The target is the periplasmic component of a mercuric transport protein from Candidatus Thioglobus sp., possibly a single domain of it. The binder is a nanobody of 118 residues.

Target sequence: MLCMMLLVGGSAVALEKLKMVSLAVPTMNCAMCPITVSKSLMNIPGVQIVDAQLEEGIVQVSFNDQVTGIDAMTYATKMAGYPSYLIKE

Starting nanobody: QVQLVESGGGLVQAGGSLRLSCAASGSTSSIFLIGWYRQAPGKERELVAAILIRRDKTYYADSVKGRFTISRDNAKNTVYLQMNSLKPEDTAVYYCAAILGHYSDPYWGQGTQVTVSS

The predicted pose of the binder on its target:
């Protein structure tokens, strides 16, 4: 019985649920840092567009939230040496 | 709310060109990204090209790099996809999508058919 109880959980049935989030990456402070951060996120299935902004210390990620989520993203940047956290709003 | 209208699709011979338009209307000032996606019969929808509106930064799928160009006309709230050197493998329904804000659902157009004959 794979996830049957979640079928009532609303309207999240769309196969192409594209979202955008911003992650703060406070240790991203070198010329090569955005490249490493971007590659770590682009390796995640479901991530489509990554825009690492060195001067702002953030990365914006467009992704399919039916395939991946924020926990996978913050884990990937952490494992690449760049801990990140979700910027709310 | 945003409405997207695609146009410019059609039938074209391999090696030819088409220009797709995505006209955005409504509350367009908050659009973060407009992208072109395509879905061939029996395949999953895939990203083709995208433009970050406020940063004017572009992204392309590897399969279209050097052949397709995404651009925008600020005055008309319109994003274009110039498709050159078309191949039969480019045959698909092309959709434009707009992502407005943080963790929001995208708005999708209705799609426009592109057919490339051998």

The site centers on the target's strand residues K19 to V21, Q48 to D51, Q53, Q60, S62 and F63. Around them lie loop residues L15 to L18, D65 and I87 to E89, and I70 in a helix. Numbering runs sequentially along each chain and follows no antibody scheme. All structures and changes in binding here are computed from modelled interfaces, and none is measured.

## Candidate 1: two CDR2 positions

L52→Y + R55→N scores below the starting design. In that design, binder L52 lies against target D51, while binder R55 forms a salt bridge with D51 and touches target Q53. The variant has no reliable modelled pose. Losing the charge pair or crowding the area with tyrosine could each be responsible, and neither replacement is kept.

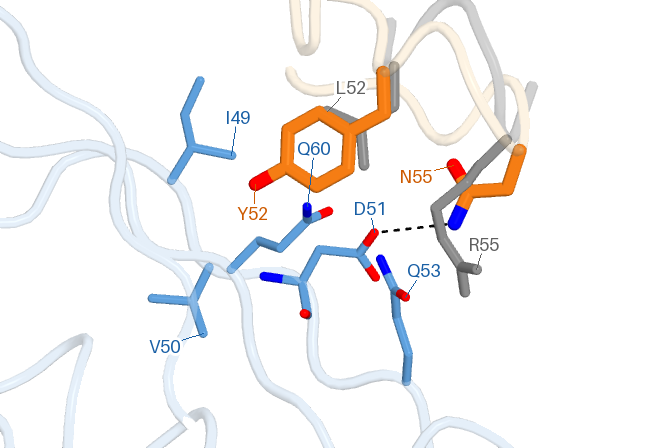
L52→Y + R55→N near target I49, V50, D51, Q53 and Q60, with old side chains in gray, new ones in orange and target residues in blue. In every panel, a dashed line is a polar contact in that particular model; the text goes by what most predictions agree on, which may be fewer bonds.

## Candidate 2: lysine in CDR2

With K57→N, predicted affinity falls. Binder K57 supplies a second salt bridge to target D51, which a short, neutral asparagine cannot reproduce. The model finds no convincing placement for the variant, suggesting that positive charge beside D51 matters. K57 stays.

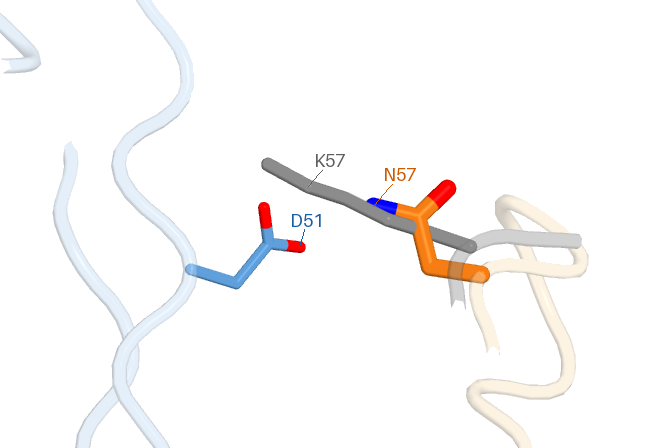
K57→N beside target D51.

## Candidate 3: proline in CDR3

P106→L ranks lower than the starting design. Binder P106 rests on target L18, and although leucine is also hydrophobic, the variant's pose is uncertain. A larger, branched side chain may fit this spot poorly, but the contacts do not settle the cause.

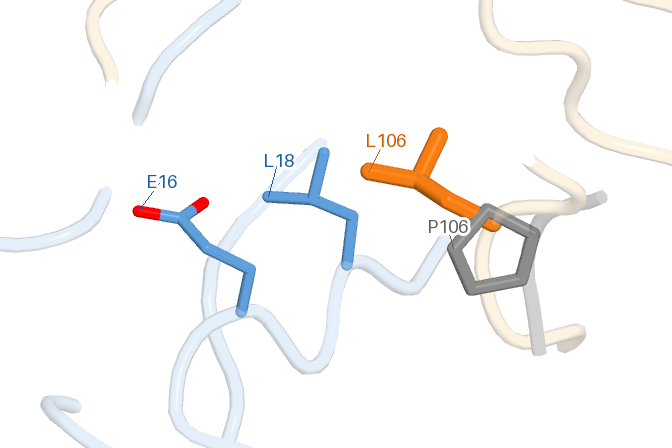
P106→L laid onto the earlier design's pose, with target E16 and L18.

## Candidate 4: the same proline

P106→R is disfavored by the calculation. It trades the proline touching target L18 for a long, positive side chain, and no dependable pose emerges. The target's K17 and K19 flank L18, so charge repulsion is plausible. The starting design remains the best so far.

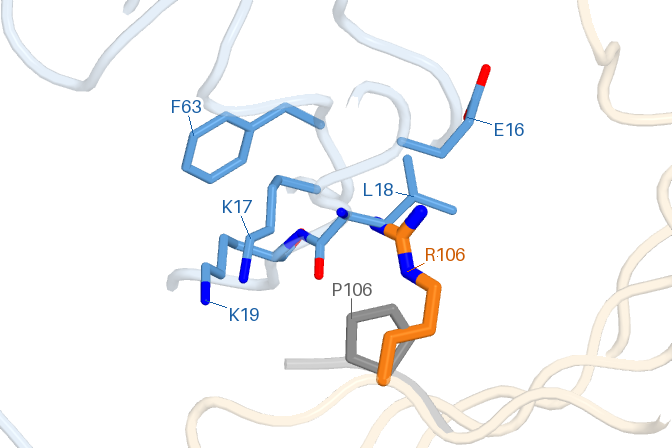
P106→R laid onto the earlier design's pose, with target E16, K17, L18, K19 and F63.

## Candidate 5: aspartate in CDR3

D105→Q is computed to be unfavorable. Binder D105 forms a salt bridge with target K19, and glutamine keeps polarity but removes the charge. The model cannot place this variant with confidence, which hints that an acid is useful near the target's lysines. D105 is retained.

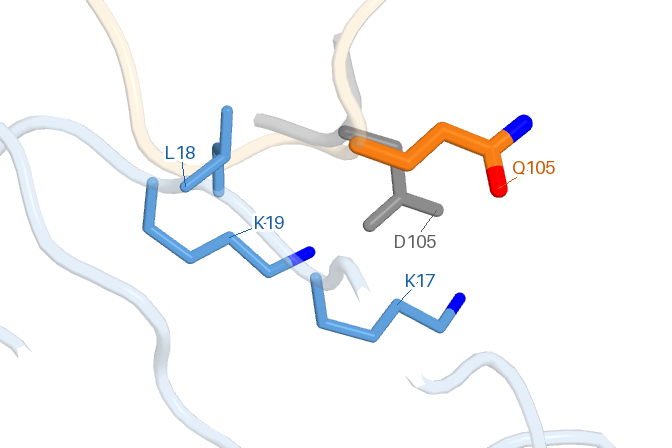
D105→Q laid onto the earlier design's pose, with target K17, L18 and K19.

## Candidate 6: CDR1 and CDR3

F32→L + H102→D scores above the starting design. Binder L32 keeps the phenylalanine's contact with target M20 but no longer reaches Q60. Binder H102 touched target V21 and E89 and hydrogen-bonded to the I87 backbone, whereas D102 has no persistent partner.

Elsewhere, binder L33 and L52 gain contact with target M20, and binder I99 with target L18. Lost are the binder's L33 contact with target I49, its W108 contact with L18 and its Y103 backbone hydrogen bond to M20. These mixed changes do not clearly explain the gain or assign it to either replacement. Both are carried forward.

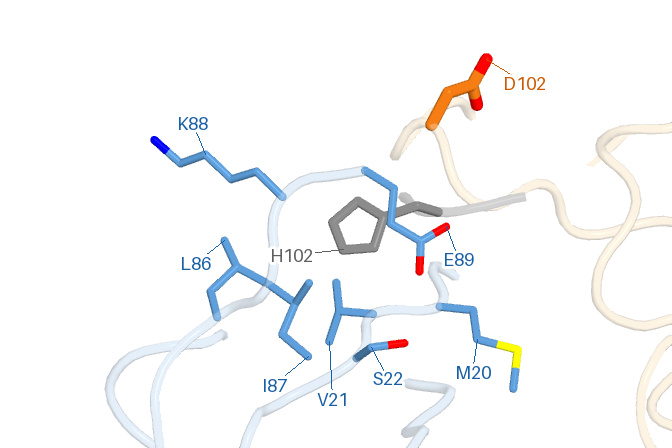
H102→D with target M20, V21, S22, L86, I87, K88 and E89.

## Candidate 7: glycine in CDR3

Predicted affinity falls sharply with G101→Y. Binder G101 only grazes target M20, and the tyrosine variant has no reliable pose. The loop in this particular design may have trouble accommodating a ring, though so faint an original contact explains little. Glycine stays.

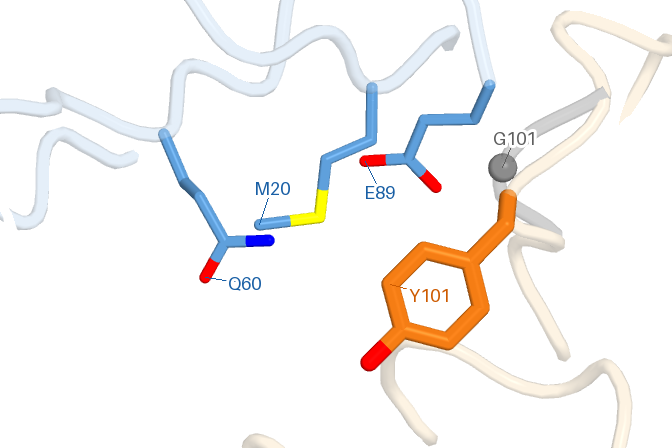
G101→Y laid onto the earlier design's pose, with target M20, Q60 and E89.

## Candidate 8: tyrosine in CDR2

Y59→L ranks far lower than the best design so far. Binder Y59 lies against target I49 and hydrogen-bonds to the backbone of V50. Leucine offers a hydrophobic surface but has neither the reach nor the hydroxyl, and the pose becomes uncertain. This strand probably suits a side chain that can both pack and hydrogen-bond, so Y59 is kept.

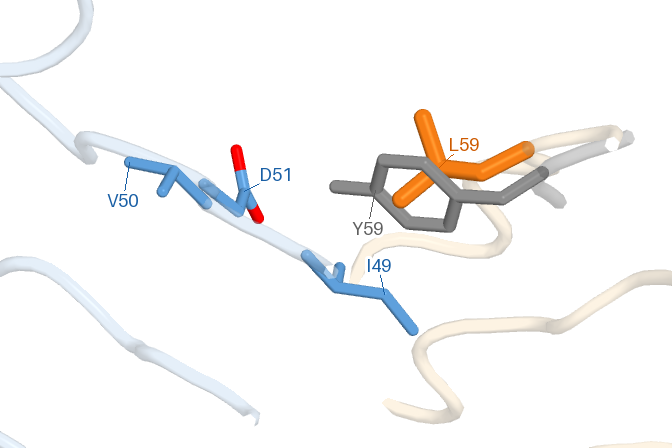
Y59→L beside target I49, V50 and D51.

## Candidate 9: back to binder position 106

P106→D is favored by the calculation. The aspartate preserves proline's contact with target L18 and adds a hydrogen bond to that residue's backbone. The pose shifts, bringing binder L33 against target I49, binder R45 against E16 and binder D102 against M20. Binder L52 leaves target M20, and binder D105 loses a salt bridge with K17.

A short, acidic hydrogen-bonding residue seems to suit this lysine-flanked stretch better than leucine or arginine, although those were tried in an earlier design. This becomes the best design so far.

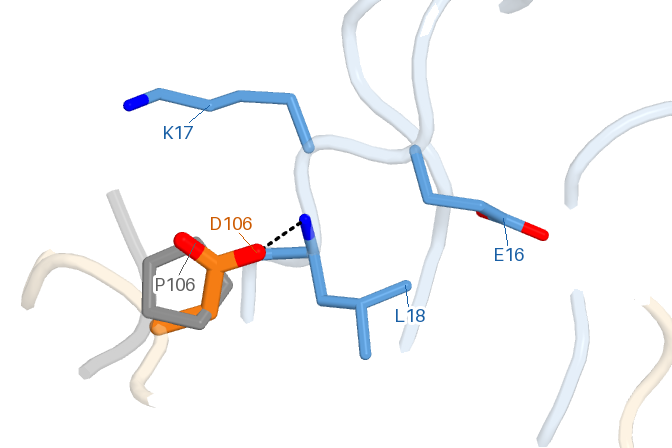
P106→D with target E16, K17 and L18.

## Candidate 10: all three CDRs

Predicted affinity rises with L32→F + L52→I + I99→A + S104→G. Restoring binder F32 recovers contact with target Q60 alongside M20, and binder I52 touches target D51 as leucine did. The smaller binder A99 keeps target L18 but gives up M20. Binder S104 was only marginally in contact with target L18 and K19, while G104 hydrogen-bonds to K19 through its own backbone.

Binder L33 moves from target M20 to L18, binder Y37 reaches E16, and binder Y103 meets K19. Binder D102 loses contact with target M20 and V21. Smaller side chains may let CDR3 settle closer, but no single replacement can be credited. All four are carried forward.

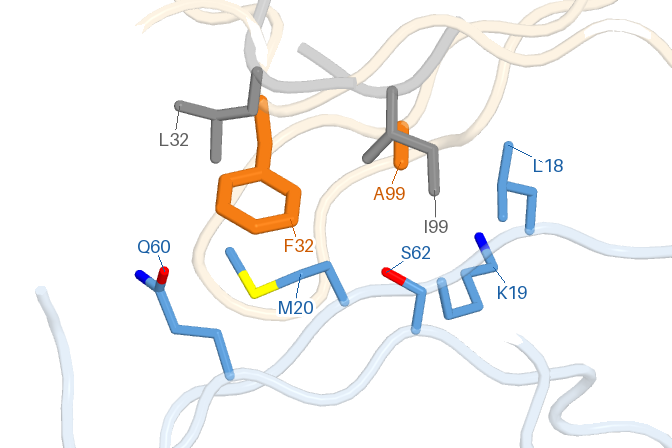
I99→A and L32→F with target L18, K19, M20, Q60 and S62.

## Candidate 11: phenylalanine in CDR1

F32→D scores above the best design so far. The binder's phenylalanine packed against target M20 and Q60, which the aspartate merely brushes. Meanwhile binder L33 and I52 gain contact with M20, and binder D102 forms a backbone-to-backbone hydrogen bond with it. The benefit therefore looks indirect: removing the ring may let these neighbors close around the methionine. D32 is adopted.

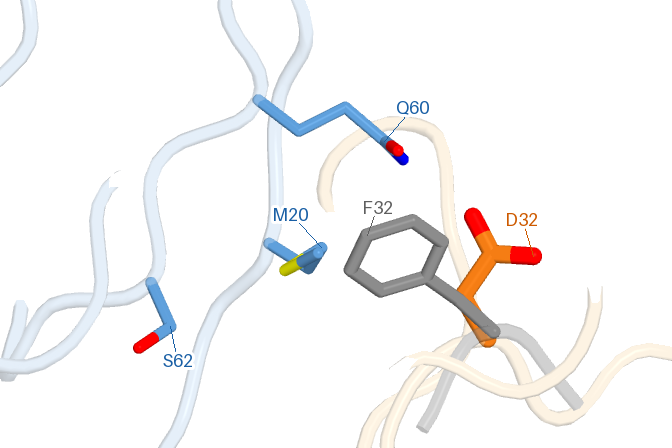
F32→D with target M20, Q60 and S62.

## Candidate 12: both ends of CDR3

A98→P + D106→Y is computed to be strongly unfavorable. By now binder D106 packs against target K17 and L18, forms salt bridges with K17 and K19, and hydrogen-bonds to the L18 backbone. Y106 manages only a hydrogen bond from its backbone to K17. Binder position 98 stays peripheral, with A98 skimming target L18 and P98 skimming K17.

The pose shifts, and binder Y37 loses target L18 and Q48. New contacts from binder D32, L47 and I52 to target M20, L18 and I49, respectively, do not compensate. The missing acid is a likely cause, though proline may also distort the loop. Neither replacement is kept.

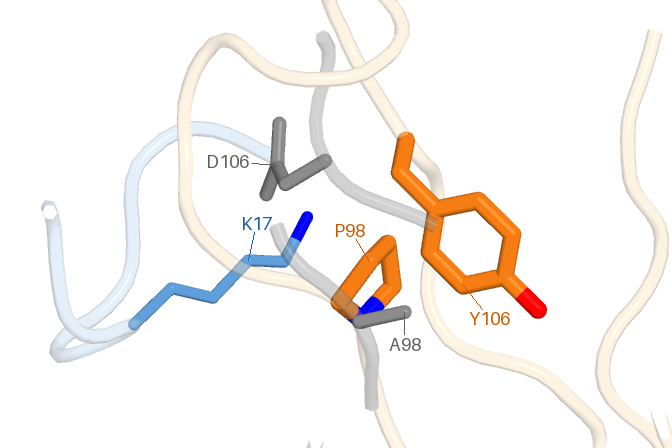
A98→P + D106→Y near target K17, with the old binder laid onto the new pose.

## Candidate 13: leucine in CDR1

L33→Y scores far below the best design so far. Binder L33 sits among target L18, M20 and I49, a hydrophobic patch well matched to an aliphatic side chain. With tyrosine there is no trustworthy pose, possibly because the larger ring and its hydroxyl do not fit. L33 stays.

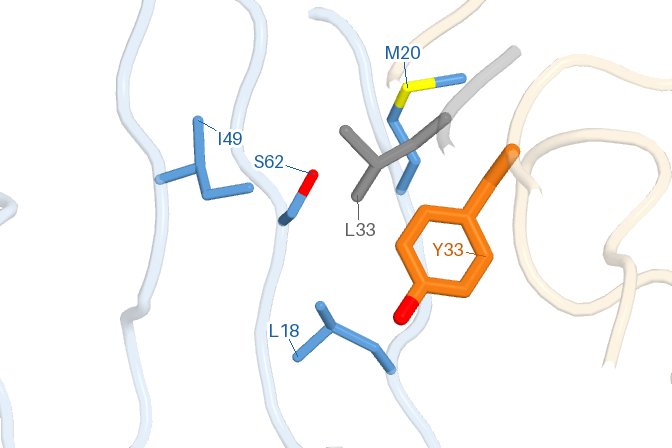
L33→Y with target L18, M20, I49 and S62.

## Candidate 14: tyrosine in CDR3

With Y103→M, predicted affinity drops steeply. Binder Y103 lies against target K19, V21, F63, D65 and I70, hydrogen-bonds to D65 and pairs its backbone with that of M20. Methionine keeps the backbone bond and the contacts with K19, V21 and F63, but loses D65 and I70. Binder D106 also loses its salt bridge to target K17, and binder W108 its contact there. The pocket appears to need the full ring and its polar tip, so Y103 remains.

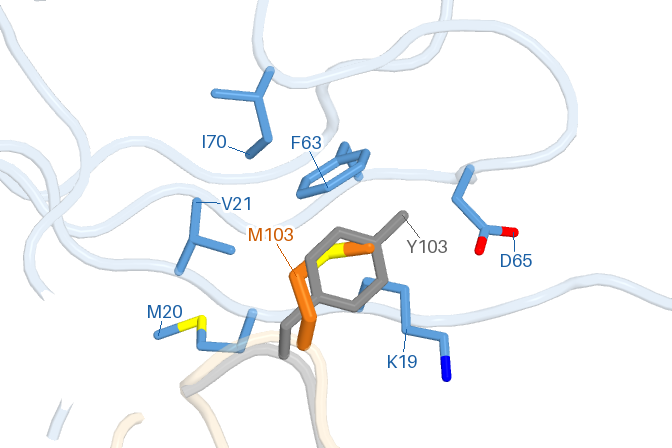
Y103→M with target K19, M20, V21, F63, D65 and I70.

## Candidate 15: CDR2 and CDR3

Y59→P + G101→M + Y103→R + D105→N is heavily disfavored by the calculation, and no convincing pose is found. Binder Y59 had packed on target I49 and V50 and hydrogen-bonded to D51 and the V50 backbone, while binder Y103 had filled the pocket by target F63. Binder G101 and D105 only lightly touched target M20 and K19, respectively. Removing both tyrosines is the likeliest cause, since replacing each alone was also costly, but the effects cannot be separated. All four replacements are dropped.

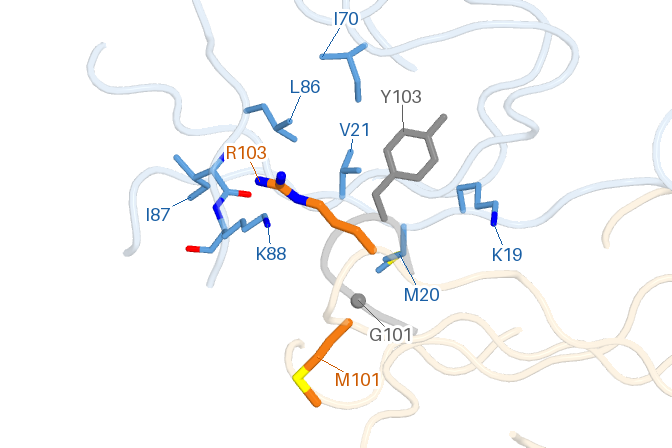
Y103→R and G101→M laid onto the earlier design's pose, with target K19, M20, V21, I70, L86, I87 and K88.

## Candidate 16: back to binder position 101

G101→Y ranks about level with the best design so far. Like glycine, the tyrosine makes only glancing contact with target M20. Binder D32 gains contact with M20 and a hydrogen bond to target Q60, and binder A99 reaches K19. In exchange, binder R55 loses its packing on target D51, and binder W108 its packing on K17. The same replacement was very costly in candidate 7, so tolerance here evidently depends on the rest of the design. G101 is kept.

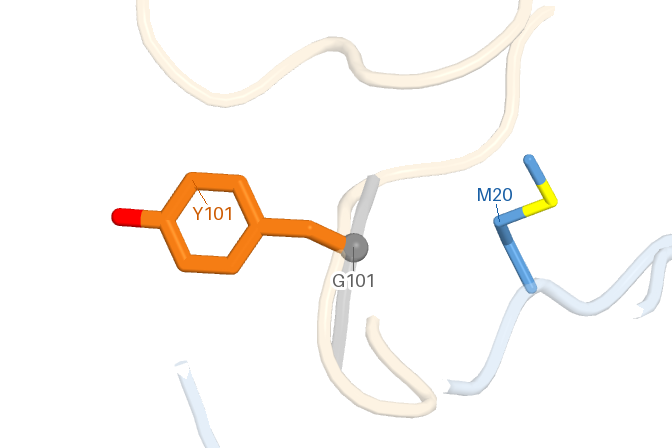
G101→Y beside target M20.

## The resulting design and what the target wants

The best design overall is candidate 11, which ranks far higher than the start and has a confidently predicted interface. Its net changes are F32→D + L52→I + I99→A + H102→D + S104→G + P106→D.

Final nanobody: QVQLVESGGGLVQAGGSLRLSCAASGSTSSIDLIGWYRQAPGKERELVAAIIIRRDKTYYADSVKGRFTISRDNAKNTVYLQMNSLKPEDTAVYYCAAALGDYGDDYWGQGTQVTVSS

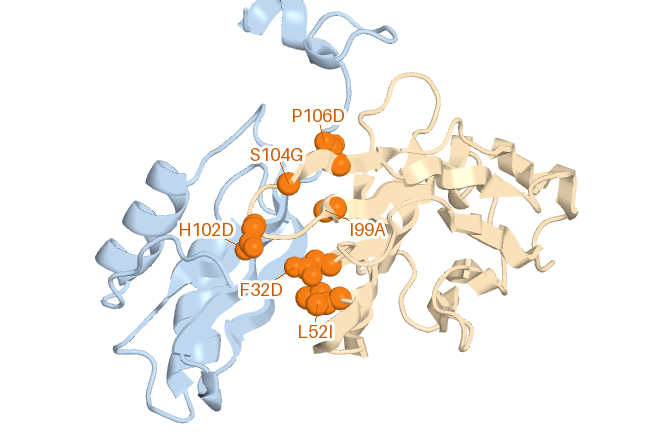
The whole final complex, with the target in pale blue, the binder in pale orange and side chains that differ from the start as orange spheres.

The predictions favor a CDR3 that runs along target K17 to V21, making backbone hydrogen bonds through binder positions 102 to 104. They favor tyrosine at binder 103, reaching target F63, D65 and I70, and aspartate at binder 106, between the target's K17 and K19. Small residues at binder 99 and 104 are compatible with this fit, though they were never tested alone.

Across the rest of the site, the model prefers leucine at binder 33 on target L18, M20 and I49, with aspartate rather than phenylalanine next door at 32. Target V50 and D51 are served by binder Y59, and D51 also by the positive K57 and R55, the latter changed only as part of a pair. The binder's framework residues Y37, R45, L47 and W108 complete the modelled interface but were not varied.

The calculations argue against replacing either anchoring tyrosine, putting a ring at binder 33, placing a bulky or positive residue at binder 106, or removing the charges that pair with target D51 and the target's lysines.